Mutating a minibinder against an Erwinia tracheiphila phage protein

The target was a phage protein from Erwinia tracheiphila.

Target sequence: MPAKLLMKEILQVTPDSKAELVIWEVDPAVKTSNHKYKYRLAYIVSNTCVVRYDNEAGKGDHKHIGDTEVKTIFTTVQQLLKDFWTDVKIFQR

Starting binder: QFSRNARALIRIVYLLMKLEGDRSAEAFKERLKDAVPPNMAEEHTELFSLSEEELKEAFAEVEKEEREQ

All structures and binding outcomes here came from computed predictions, not from measurements.

1. The first candidate, Asn5Glu/Ala35Pro, was predicted to be harmless but no improvement. In the binder's first helix, Glu5 gave up the hydrogen bond Asn5 had made to the backbone of target Gln12. In the second helix, Pro35 preserved a backbone hydrogen bond to target Trp85. The starting binder remained the parent sequence.

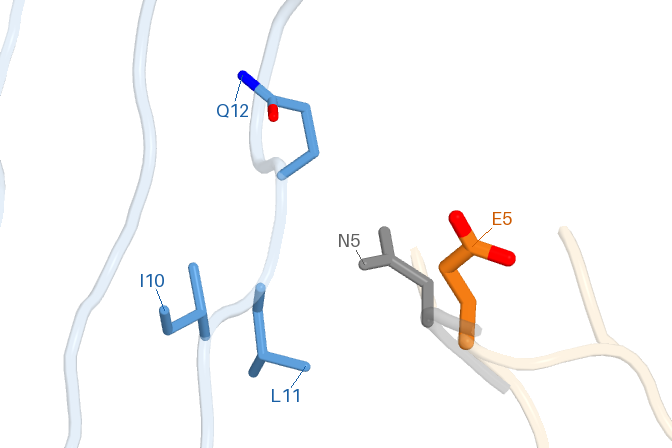
Asn5Glu near target Ile10, Leu11 and Gln12, with the old side chain gray, the new one orange and target residues blue. Here and below, any dashes link polar atoms that lie close in one sampled model; only those that persist from model to model count as bonds in the text.

2. Ala35Val/His44Leu was predicted to be helpful and became the parent sequence. Val35 kept the backbone bond to target Trp85 and also reached target Leu81, a natural partner for a branched hydrophobic side chain. Binder position 44, in the third helix, had no lasting target contact either way. Valine was the likelier contributor, though it was not tested alone.

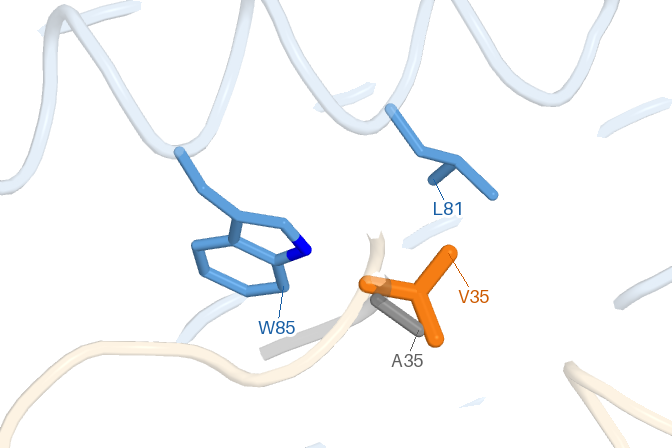
Ala35Val beside target Leu81 and Trp85.

3. Ile12Phe/Val35Leu was predicted to be very harmful. Phe12, in the first helix, traded target Glu9 for Leu21 and Leu81, while Leu35 added target Gln78. Meanwhile, binder Asn5, Ala8 and Leu9 all came away from target Leu11, so the extra bulk may have displaced that helix.

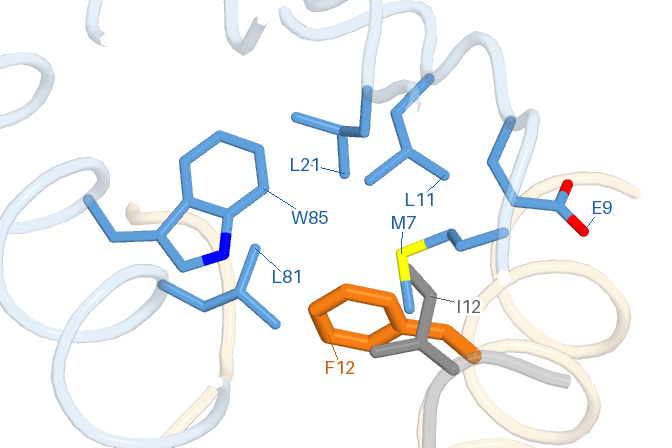
Ile12Phe among target Met7, Glu9, Leu11, Leu21, Leu81 and Trp85.

4. The prediction for Asn5Glu/Asp34Ser was harmful. Asp34, in the second helix, had hydrogen-bonded to target Gln78 and leaned against Lys82, whereas the short, neutral serine only grazed them. Glu5 again lost the bond to target Gln12, but that mutation had been tolerated earlier, so suspicion fell mainly on serine.

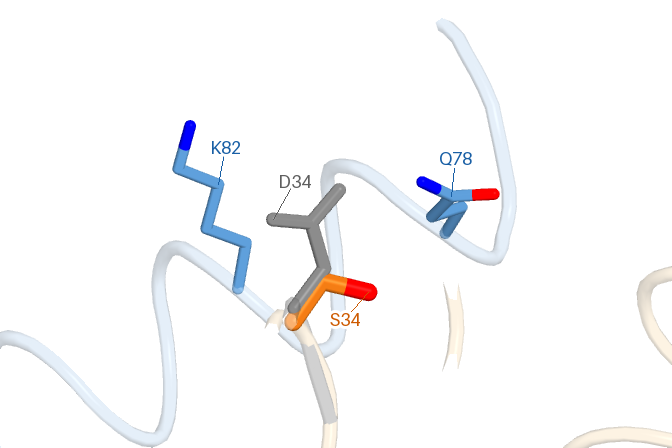
Asp34Ser near target Gln78 and Lys82.

5. Leu15Phe/Leu16Thr, in the first helix, was also predicted to be harmful. Phe15 retained target Leu6 and Met7 and added Val77. Thr16, smaller and more polar than leucine, largely let go of target Val77, Gln78 and Leu81, probably leaving this mostly hydrophobic patch poorly covered.

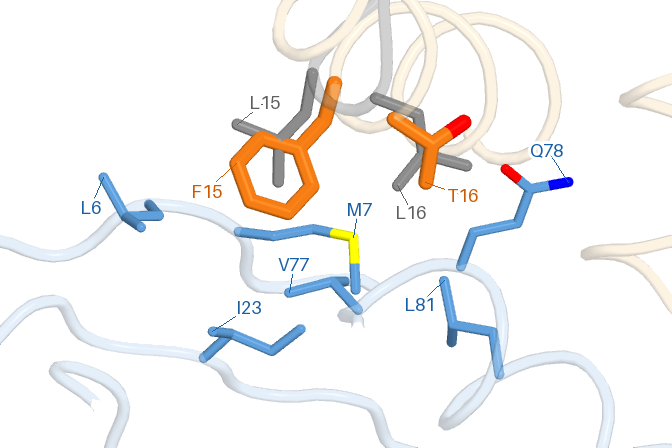
Leu15Phe/Leu16Thr with target Leu6, Met7, Ile23, Val77, Gln78 and Leu81.

6. Ile12Val/Pro37Ile came out as harmful in the prediction. Val12 still touched target Met7 but no longer Glu9. In the binder's loop, Ile37 kept target Trp85 but lost Leu11, and nearby binder Val35 lost its hold on target Leu81 and Trp85. Proline's rigidity may have helped position this stretch.

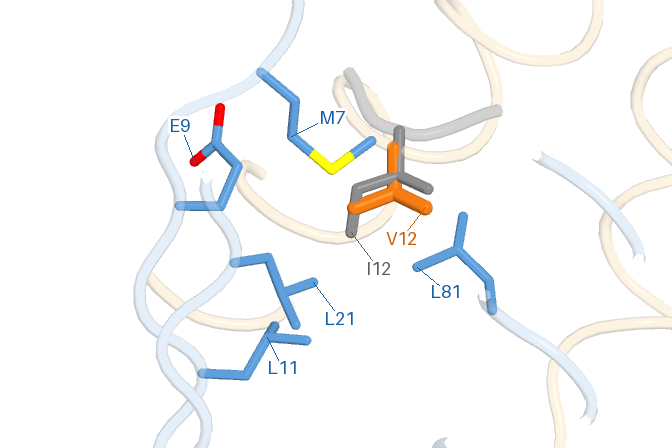
Ile12Val among target Met7, Glu9, Leu11, Leu21 and Leu81.

7. Asp34Glu/Met40Phe was predicted to be helpful, and both mutations entered the parent sequence. Glu34, longer by one carbon, exchanged the hydrogen bond to target Gln78 for a salt bridge with target Lys82, while still resting against Gln78. In the loop, Phe40 met target Leu11 as methionine had, and binder Pro38 and Asn39 gained contact with target Trp85 and Val13, respectively. Either mutation could have driven the gain.

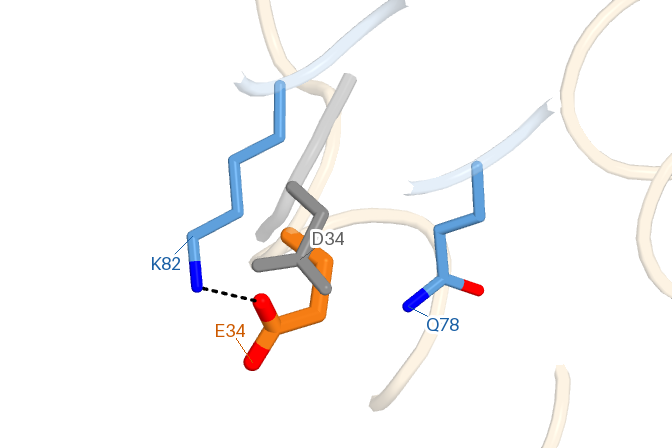
Asp34Glu beside target Gln78 and Lys82.

8. Glu34Asp/Glu42Lys was predicted to be strongly harmful. Asp34 still formed a salt bridge with target Lys82, and binder position 42, in the third helix, stayed off the interface despite its reversed charge. Binder Asn39 lost target Val13 and Gln92, but the contacts hardly explained so large a drop.

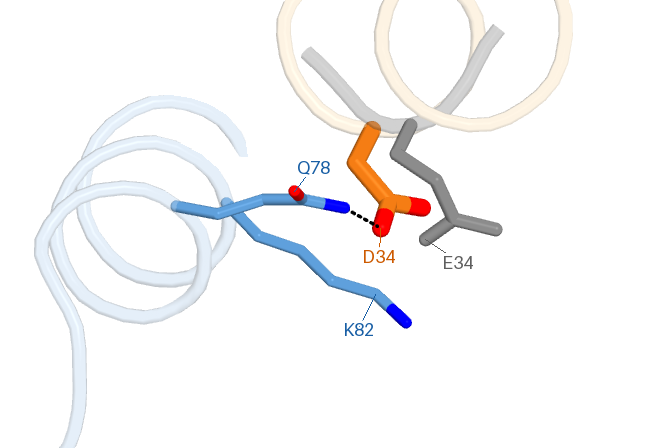
Glu34Asp near target Gln78 and Lys82.

9. With Glu34Asp/Ser49Gly, the predicted effect was again very harmful. This time Asp34 hydrogen-bonded to target Gln78 and lost Lys82. Binder position 49 had no stable target contact, although glycine can destabilize a helix. Two setbacks sharing aspartate suggested that glutamate's length mattered, without proving it.

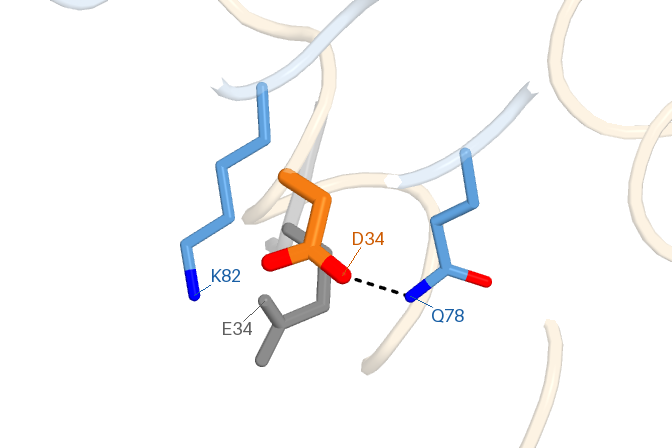
Glu34Asp with target Gln78 and Lys82.

10. Glu34Gln/Val35Gln was predicted to be severely harmful. Gln34 kept glutamate's length but not its charge, and hydrogen-bonded to target Gln78 instead of pairing with Lys82. Gln35 hydrogen-bonded to target Trp85 but abandoned Leu81. Neutral polar groups apparently made poor substitutes for an ion pair and a hydrophobic contact.

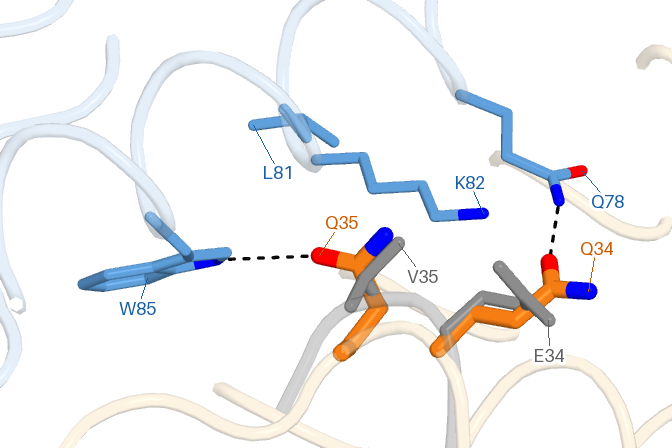
Glu34Gln/Val35Gln beside target Gln78, Leu81, Lys82 and Trp85.

11. For Leu19Met/Val35Ala, the prediction was very harmful. Met19, in the first helix, kept target Val77 and added Tyr37, but Ala35 fell short of target Leu81. Binder Glu34 also lost its salt bridge, and binder Pro38 left target Trp85 and Val88, hinting that valine had supported its neighbors.

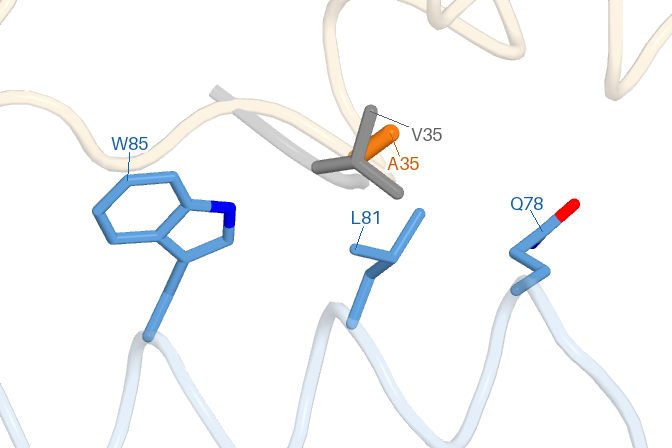
Val35Ala near target Gln78, Leu81 and Trp85.

12. Glu20Asp/Pro38Gly was predicted to be harmful. Binder position 20, in the first helix, only brushed target Gln78 before and after. The Pro38 ring, however, had nestled against target Trp85, Val88, Lys89 and Gln92, and glycine held none of them. Lost surface and a more flexible loop were plausible causes.

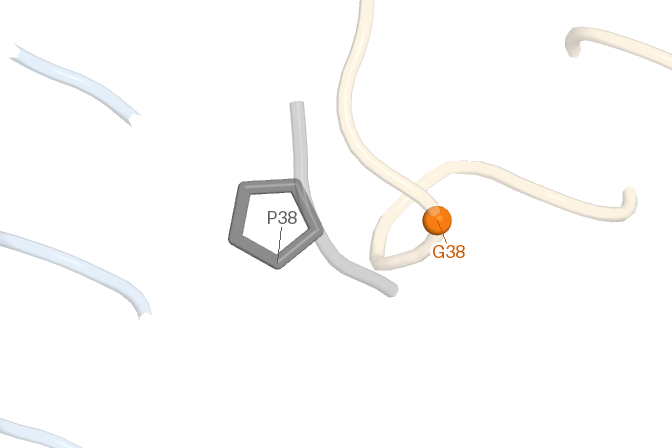
Pro38Gly, with the old binder overlaid on the new pose and no target residue close enough to draw.

13. Glu20Ile/Glu34Tyr was predicted to do great harm. Ile20 lost even the faint contact with target Gln78. Tyr34 lay against target Gln78 and Lys82 but could not form a salt bridge, and binder Pro38 slipped off target Trp85. An aromatic ring seemed no replacement for the acid.

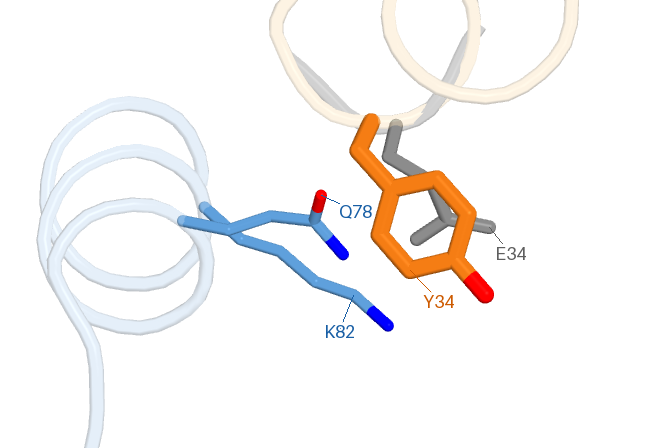
Glu34Tyr beside target Gln78 and Lys82.

14. The candidate Ile12Val/Asn39Gly was harmful by prediction. Val12 once more lost target Glu9. In the loop, Gly39 gave up both asparagine's contact with target Val13 and its hydrogen bond to target Gln92. Both mutations trimmed the interface, so their costs could not be separated.

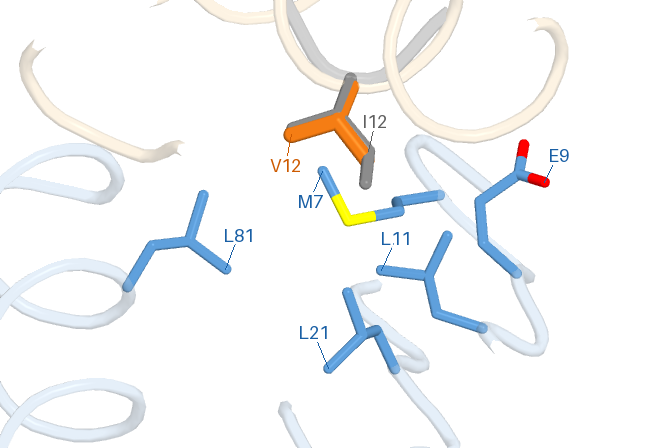
Ile12Val with target Met7, Glu9, Leu11, Leu21 and Leu81.

15. Leu16Val/Val35Ala was predicted to be highly harmful. Val16 kept target Gln78 but lost Val77 and Leu81, while Ala35 lost target Leu81 and scarcely met Trp85. As in the earlier alanine candidate, the salt bridge disappeared and binder Pro38 loosened. Shrinking both side chains probably left target Leu81 underpacked.

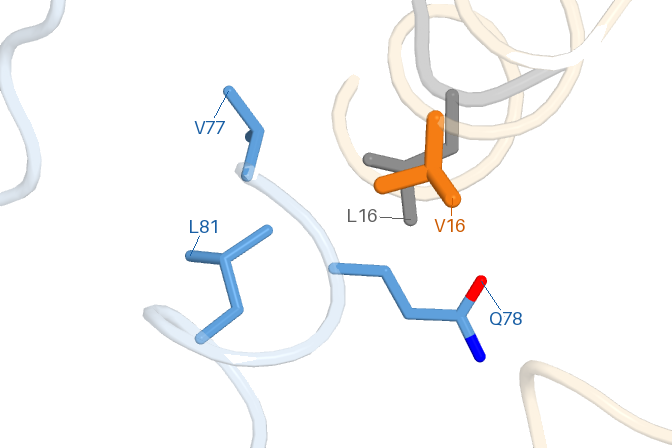
Leu16Val near target Val77, Gln78 and Leu81.

16. A harmful effect was predicted for Asn5Ser/Val35Trp. Ser5 preserved the bond to the backbone of target Gln12. Trp35 spread across target Gln78, Leu81, Lys82 and Trp85, and its backbone bond moved to target Lys89. Yet binder Leu16 lost target Val77 and Leu81, and binder Lys18 came close to the like-charged target Lys4. The large ring appeared to have shifted the binder.

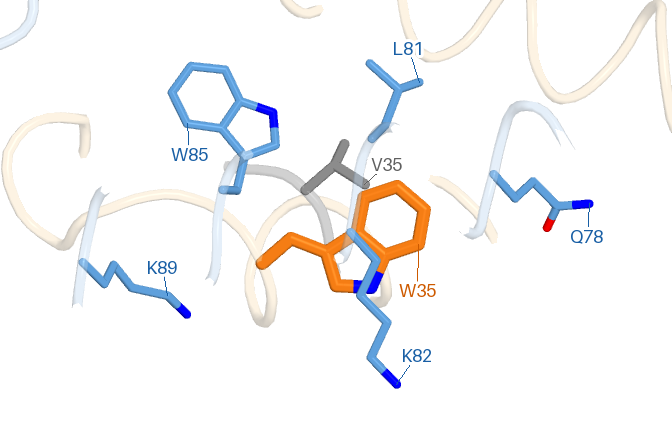
Val35Trp with target Gln78, Leu81, Lys82, Trp85 and Lys89, with the old binder overlaid on the new pose.

17. Arg31Asn/Phe40Leu was predicted to be very harmful. In the second helix, Asn31 still hydrogen-bonded to target Gln78 but no longer lay against it as arginine had. Leu40 lost target Leu11 and only skimmed Gln12 and Val13, while binder Pro38 left target Trp85 and Val88. Either smaller side chain may have been responsible.

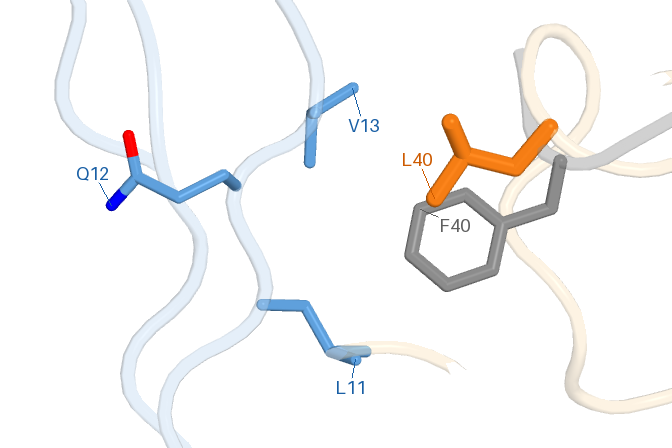
Phe40Leu near target Leu11, Gln12 and Val13.

The best design was therefore candidate 7, carrying Asp34Glu/Ala35Val/Met40Phe/His44Leu. Its modelled interface was confident, and its predicted binding was far better than that of the starting binder.

Final binder: QFSRNARALIRIVYLLMKLEGDRSAEAFKERLKEVVPPNFAEELTELFSLSEEELKEAFAEVEKEEREQ

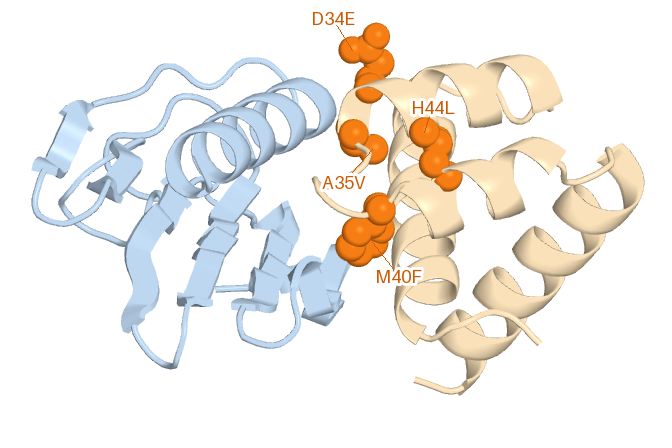
The final complex, with the target pale blue, the binder pale orange and side chains that differ from the start as orange spheres.

So what did this target want? Bearing in mind that mutations came in pairs, the predictions favored medium-sized hydrophobic residues on the binder's first helix: Ile12 and Leu15 around target Met7, and Leu16 and Leu19 around target Val77. On the second helix, they favored a long Arg31 against target Gln78, an acidic Glu34 opposite target Lys82, and a compact Val35 against target Leu81. In the loop, they favored Pro37 and Pro38 against target Trp85, Asn39 bonding to target Gln92, and Phe40 on target Leu11. Binder position 5 seemed more forgiving.

The changes to avoid were shrinking binder positions 12, 16 or 35, enlarging 12 or 35, shortening or neutralizing Glu34, and putting glycine in the loop. Bulk that added contacts locally tended to cost contacts elsewhere, and the predictions favored side chains that let both helices and the loop engage the target together.